The site on PurS, a subunit of phosphoribosylformylglycinamidine synthase from Archaeoglobus fulgidus, posed a problem of mixed chemistry. Much of it was loop, with proline and aliphatic side chains lying among amides and charges of both signs. A binder had to cover the nonpolar surface while compensating any polar groups it took out of water.

The target sequence was: MIADVYIELKEGVADPEGEATLKALRLLGFKRVKKVSTVKVFRIDIEARSREEAEREIAEMCEKLLANPVIQKYSIVWRE

The starting design, an 82-residue minibinder facing the site with its third and fourth helices, was: SRIMEAARRILREKGYDDSIFDLSDRFLNGEISLVEYAKAFEKAMFSVRQARAAGDEEDKKILDALIKEADEEYIYLAEKYQ

The two are predicted to dock like this:
């Protein structure tokens, strides 16, 4: 089973790289860009008996390692 | 503090990146930008979480204190200087 785990900043947390990127894009003429947010993706190939079991394990990976729970949130998107 | 000194020793002795202890000072001294600080902070804290995962229960408690202090400092500084 293959999942994409998206790691994003929580609402209200500063994203300096996103803000600097937005500023640079507007200076380059892309003035219709409203926001740039940074996202990290872990693509995880995992063995599990079910998708439900795999989700529980990936959630534990996020809580223990992949995400900083104070400033980040995660979401899981299954690939076929 | 004694806990922060213990946390740094855990990282160094076990071969993990300990740059988290220097990043805020580098930012405040103008050596790195807020963008560079944010990127380096994410990378450094990932290394701390790797060390925590490999550590025994005592190491986990000590590294949890480091994580709390570092997150609180980063949030304060990033908000103040954005």
């Amino acid at each position: 089973m293959i999942a994409d785990v998206y790691i994003e900043l929580k609402e209200g947390v500063a994203d300096p790289e996103g803000e600097a990127t937005l500023k640079a894009l507007r200076l380059l003429g892309f003035k219709r860009v409203k926001k740039v947010s940074t996202v990290k993706v872990f693509r995880i190939d995992i063995e599990a008996r079910s998708r439900e079991e795999a989700e529980r394990e990936i959630a534990e990976m996020c809580e223990k390692l992949l995400a900083n729970p104070v400033i980040q949130k995660y979401s899981i998107v299954w690939r076929e | 503090s004694r806990i922060m000194e213990a946390a740094r020793r855990i990282l160094r002795e076990k071969g993990y990146d300990d740059s988290i202890f220097d990043l805020s000072d580098r930012f405040l001294n103008g050596e790195i930008s807020l963008v560079e600080y944010a990127k380096a902070f994410e990378k450094a804290m990932f290394s701390v979480r790797q060390a925590r995962a490999a550590g025994d229960e005592e190491d986990k408690k000590i590294l949890d204190a480091l994580i709390k202090e570092a997150d609180e400092e980063y949030i304060y500084l990033a908000e103040k200087y954005q």

All structures and all effects on binding were computed rather than measured. A script chose the substitutions, making each variant from the best design so far, here called the template.

## Ala78 to Ile

Ala78, on the binder's fourth helix, only grazed target Ala14. Against the starting design, the Ile variant won on predicted affinity and became the template. Isoleucine rested properly against Ala14, and its extra nonpolar bulk probably closed a gap that a methyl group left open.

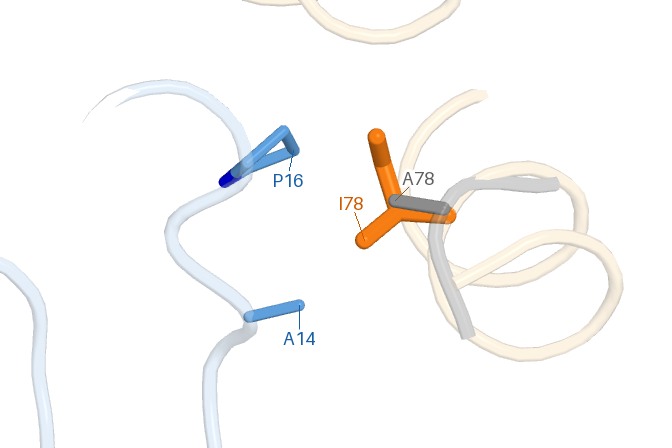
Ala78 to Ile, with the old side chain in gray, the new one in orange, and target Ala14 and Pro16 in blue. These views use one predicted model apiece and draw its polar contacts as dashes; the description keeps to bonds found in a majority of the models.

## Asp71 to Phe

On the same helix, Asp71 hydrogen-bonded to target Asn68 and lay against target Val70. Compared with the template, the binder carrying Phe showed a large loss of predicted affinity. It could not be placed reliably on the target. Presumably the ring was too bulky here, and it had no way to replace the hydrogen bond.

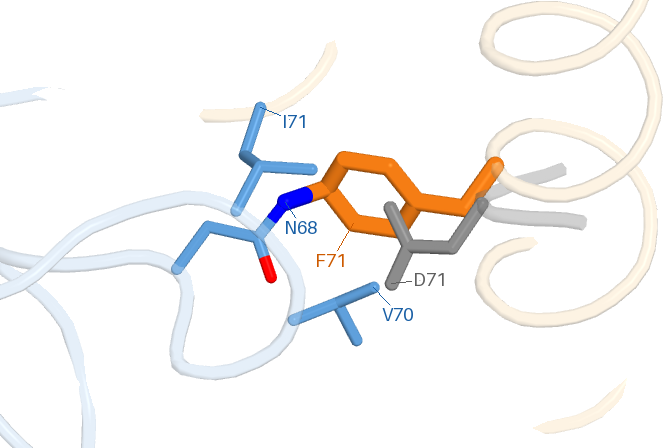
Asp71 to Phe, with target Asn68, Val70 and Ile71.

## Ala38 to Tyr

Ala38, on the binder's third helix, sat against target Pro16. With Tyr in its place, predicted binding was greatly diminished. No trustworthy docked arrangement emerged, which suggested that the helix approached the proline too closely to admit an aromatic ring.

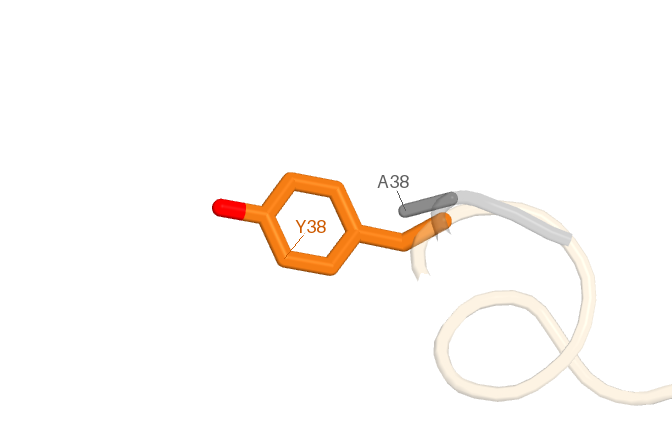
Ala38 to Tyr, with the old binder superimposed on the new pose.

## Glu73 to Lys

Glu73, on the fourth helix, made no lasting contact with the target. The Lys variant roughly tied on predicted affinity, and the template was kept. Lysine found no partner either, probably explaining why the charge reversal mattered little. Elsewhere, binder Ile78 reached target Pro16, while binder Lys39 lost its salt bridge to target Glu17.

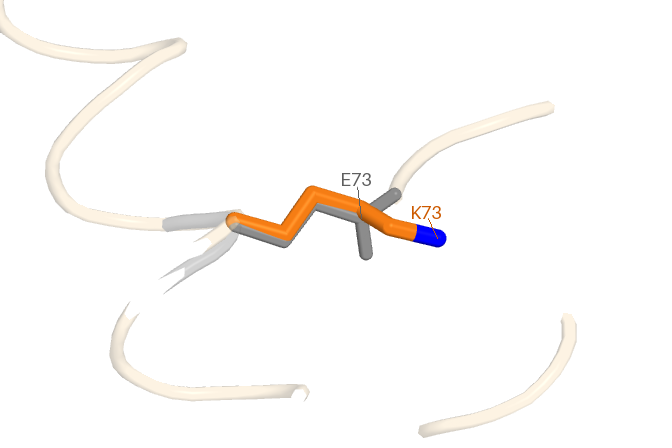
Glu73 to Lys, with no target residue near enough to draw.

## Asp71 to Leu

This substitution put an aliphatic group of similar shape where Asp71 bonded to target Asn68 and touched target Val70. The binder carrying Leu showed a steep drop in computed affinity. Leucine touched target Asn68, Val70 and Ile71, but the hydrogen bond was gone. Among other shifts, binder Arg49 gained bonds to the target backbone and binder Lys39 lost its salt bridge. Added nonpolar contact apparently could not pay for depriving Asn68 of its partner.

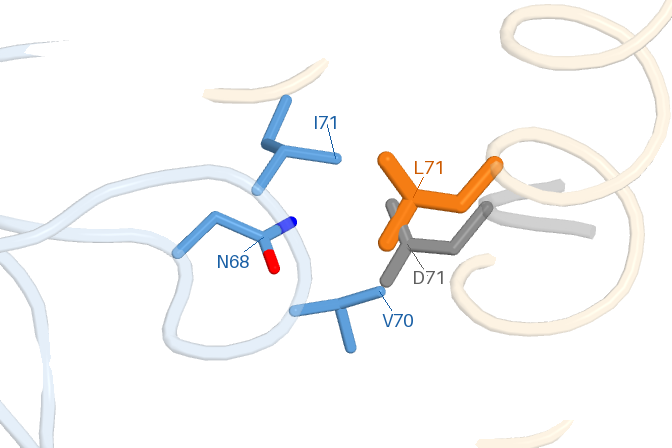
Asp71 to Leu, with target Asn68, Val70 and Ile71.

## Lys39 to Arg

Lys39, on the third helix, lay along target Glu17 and formed a salt bridge with it. With Arg there, modelled binding was diminished. Arginine kept both interactions, and binder Ile78 picked up target Pro16, so the contacts did not explain the loss.

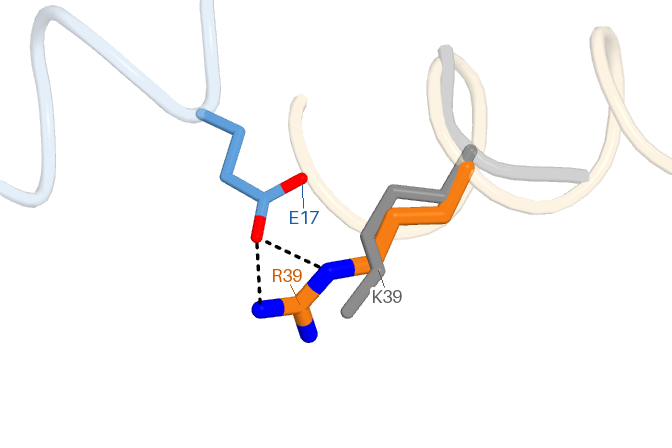
Lys39 to Arg, with target Glu17.

## Leu34 to Tyr

Leu34, also on the third helix, leaned on target Pro16. Against the template, the Tyr variant lost on predicted affinity. The ring still met the proline, but binder Gln82 came away from target Ala14. The larger, more polar side chain may have fitted this edge less comfortably.

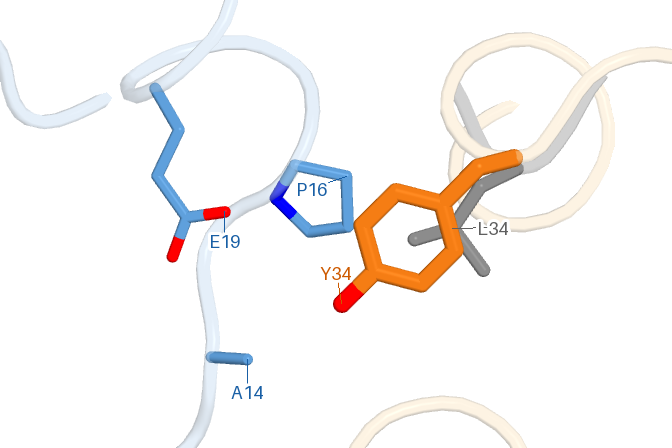
Leu34 to Tyr, with target Ala14, Pro16 and Glu19.

## Ile78 to Asn

The template's Ile78 covered target Ala14. The binder carrying Asn showed a loss of expected affinity. Asparagine kept that contact and added a hydrogen bond to the Ala14 backbone, while binder Phe41 and Ile75 met target Ile71 and Val70, respectively. The new bond probably did not repay the cost of desolvating an amide and giving up nonpolar surface.

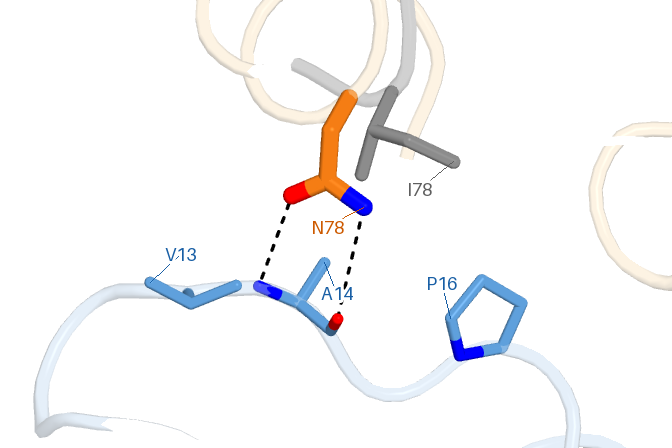
Ile78 to Asn, with target Val13, Ala14 and Pro16.

## Asp71 to Glu

Here the binder side chain facing target Asn68 and Val70 kept its charge and grew by one methylene. Predicted binding was sharply diminished, and the complex could not be modelled with confidence. A carboxylate alone was apparently insufficient, and reach seemed to matter too.

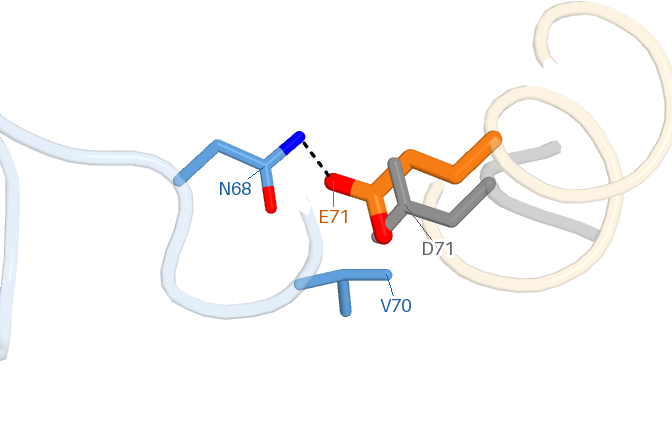
Asp71 to Glu, with target Asn68 and Val70.

## Glu42 to Asp

Glu42, on the third helix, made only glancing contact with target Lys40 and Gln72. The Asp variant won on predicted affinity and became the template, retaining Ile78. Aspartate formed a salt bridge with Lys40 and a hydrogen bond with Gln72. The shorter, less flexible side chain probably held its carboxylate where both strand residues could reach it.

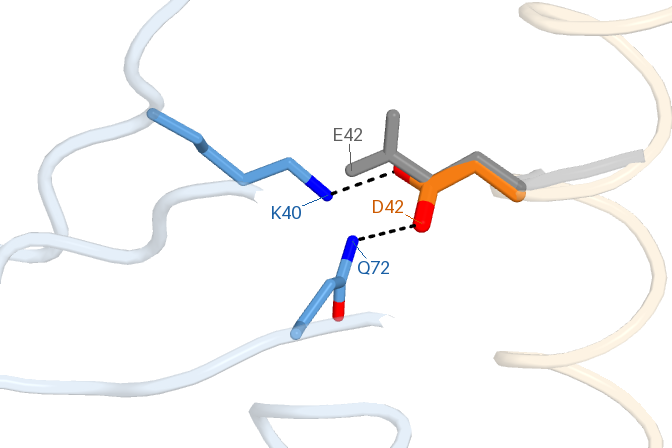
Glu42 to Asp, with target Lys40 and Gln72.

## Tyr74 to Val

Tyr74, on the fourth helix, rested on target Ile71. Relative to the new template, the binder carrying Val showed a large loss of predicted affinity. Valine held no persistent contact with the target, binder Ile78 left target Ala14, and binder Arg49 changed hydrogen-bond partners. The ring's reach was probably needed both to cover Ile71 and to seat the helix.

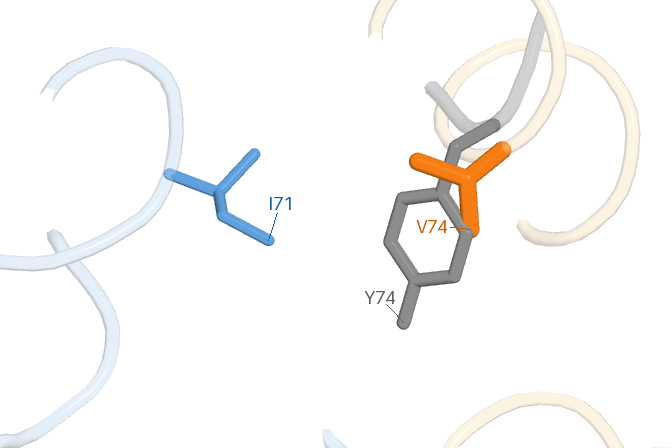
Tyr74 to Val, with target Ile71.

## Gln82 to Asn

Gln82, at the binder's C-terminus, touched target Ala14. With Asn there, computed binding was essentially preserved, and the template stood. The shorter amide made the same contact, suggesting that length mattered little at this end of the chain.

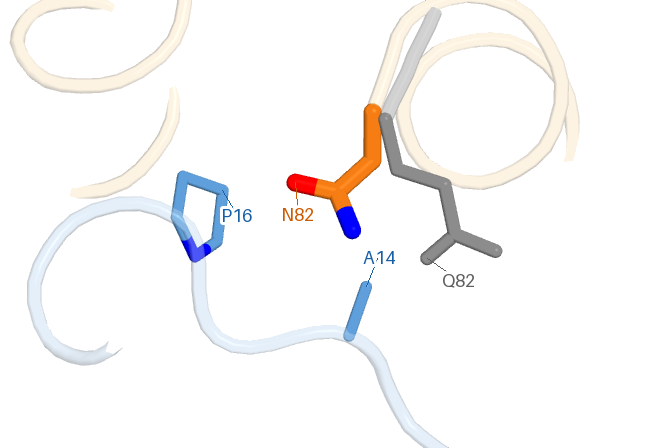
Gln82 to Asn, with target Ala14 and Pro16.

## Leu34 to Tyr, Phe41 to Tyr and Ile78 to Met

In the template, Leu34 met target Pro16, Phe41 on the third helix brushed target Asn68 and Ile71, and Ile78 covered target Ala14. The triple variant lost heavily on predicted affinity. Tyr34 stayed on Pro16, Tyr41 only skimmed Asn68, and Met78 moved from Ala14 to Pro16. Binder Arg49, Tyr74 and Gln82 also lost their packing against target Leu65, Ile71 and Ala14, respectively. Tyr34 had been unfavorable alone, but the larger loss could not be assigned to any one substitution.

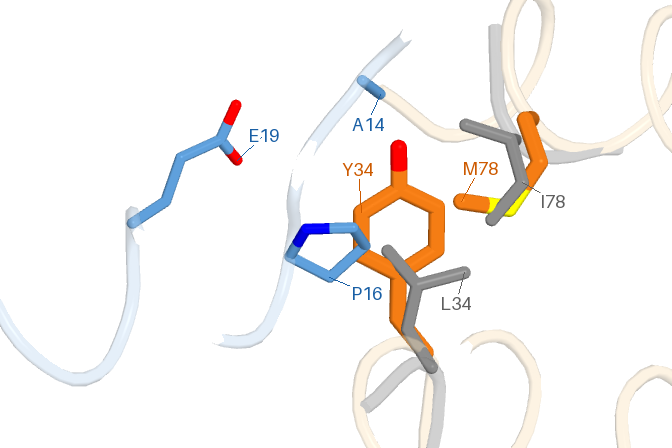
Ile78 to Met and Leu34 to Tyr, with target Ala14, Pro16 and Glu19.

## Arg49 to Leu

Arg49, on the third helix, hydrogen-bonded to the backbone of target Leu65 and lay against that residue and target Asn68. The binder carrying Leu showed a severe loss of modelled affinity. Leucine kept only the Asn68 contact, and binder Phe46 lost hold of target Leu65 and Leu66, although binder Gln50 moved onto Leu65. Arginine probably fastened this loop by combining a long aliphatic stem with a hydrogen-bonding tip.

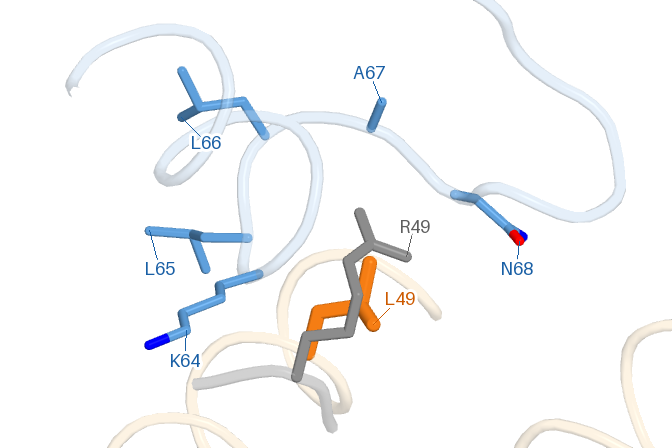
Arg49 to Leu, with the target stretch from Lys64 to Asn68.

## Gln50 to Leu, Asp71 to Ser and Ile78 to Thr

Gln50, on the third helix, scarcely reached target Leu65, while Asp71 engaged target Asn68 and Val70, and Ile78 sat on target Ala14. With all three replaced, predicted binding was enhanced, and this variant became the template.

Leu50 settled against Leu65, Ser71 kept both the Asn68 hydrogen bond and the Val70 contact, and Thr78 shifted to target Pro16. Binder Phe41, Arg49 and Tyr74 gained contact with target Ile71, Ala67 and Val13, respectively, though some other packing lapsed. Leucine plausibly added nonpolar burial, serine satisfied the amide without burying a charge, and threonine retained isoleucine's branching and a methyl group. None was tested alone, so the gain belonged to the set.

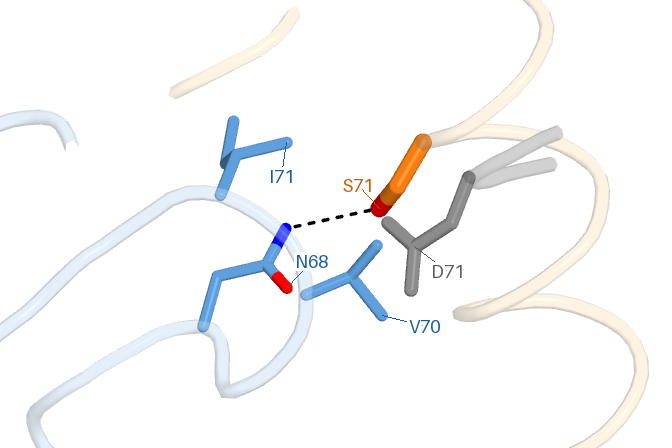
Asp71 to Ser, with target Asn68, Val70 and Ile71.

## Ser71 to Glu

The newly installed Ser71 hydrogen-bonded to target Asn68 beside target Val70. Against the template, the Glu variant lost by a wide margin on predicted affinity. Glutamate lay against target Val70 and Ile71 without bonding to Asn68, and the contacts just gained by binder Phe41, Arg49 and Tyr74 disappeared. It probably overshot the amide. Every variant at this position fitted a preference for a short hydrogen-bonding side chain.

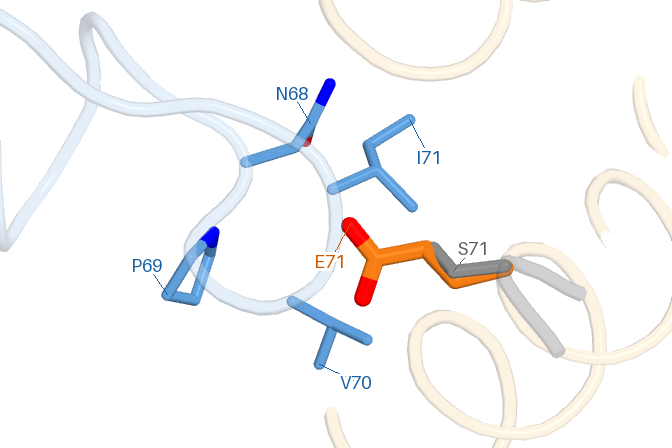
Ser71 to Glu, with target Asn68, Pro69, Val70 and Ile71.

## Lys39 to Tyr

Binder Lys39 still lay along target Glu17 and paired with its charge. The binder carrying Tyr showed a loss of predicted affinity. Tyrosine hardly reached Glu17, and binder Val35 lost contact with it too. Among other rearrangements, binder Asp42 gave up its hydrogen bond to target Gln72. Losing the salt bridge probably contributed, although the arginine result suggested that charge was not the whole requirement.

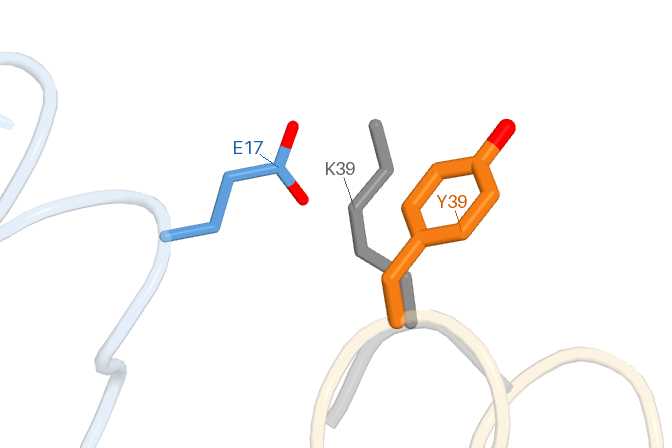
Lys39 to Tyr, with target Glu17.

## What the target favored

The best design was the variant that added Gln50 to Leu, Asp71 to Ser and Ile78 to Thr to the earlier Glu42 to Asp, so position 78 had passed from Ala through Ile to Thr. Its interface was confidently modelled, and its predicted binding was far better than that of the starting design.

Its sequence was: SRIMEAARRILREKGYDDSIFDLSDRFLNGEISLVEYAKAFDKAMFSVRLARAAGDEEDKKILDALIKEASEEYIYLTEKYQ

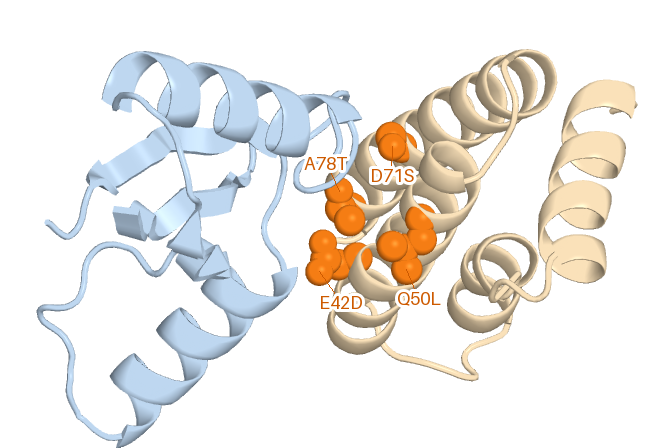
The final complex, with the target in pale blue, the binder in pale orange, and side chains that differ from the start as orange spheres.

The predictions favored polar side chains of just the right reach. On the binder these were Lys39 for target Glu17, Asp42 for target Lys40 and Gln72, Arg49 for the backbone of target Leu65, and a short partner at position 71, Ser or Asp, for target Asn68.

Around these they favored closely fitted nonpolar cover. Binder Leu34, Val35, a small Ala38 and Thr78 surrounded target Pro16, while binder Phe41, Tyr74 and Ile75 covered target Ile71, and binder Phe46 and Leu50 met target Leu65. Of these, Val35, Phe46 and Ile75 were never varied. Position 78 did best with a beta-branched residue, although Thr78, like Leu50 and Ser71, was supported only in combination.

The predictions argued most strongly against bulk at binder position 38, a long or nonpolar side chain at 71, and shorter aliphatic replacements for Arg49 or Tyr74. They also disfavored Tyr at 34, Arg or Tyr at 39, and Asn at 78, whereas positions 73 and 82 tolerated the substitutions tried.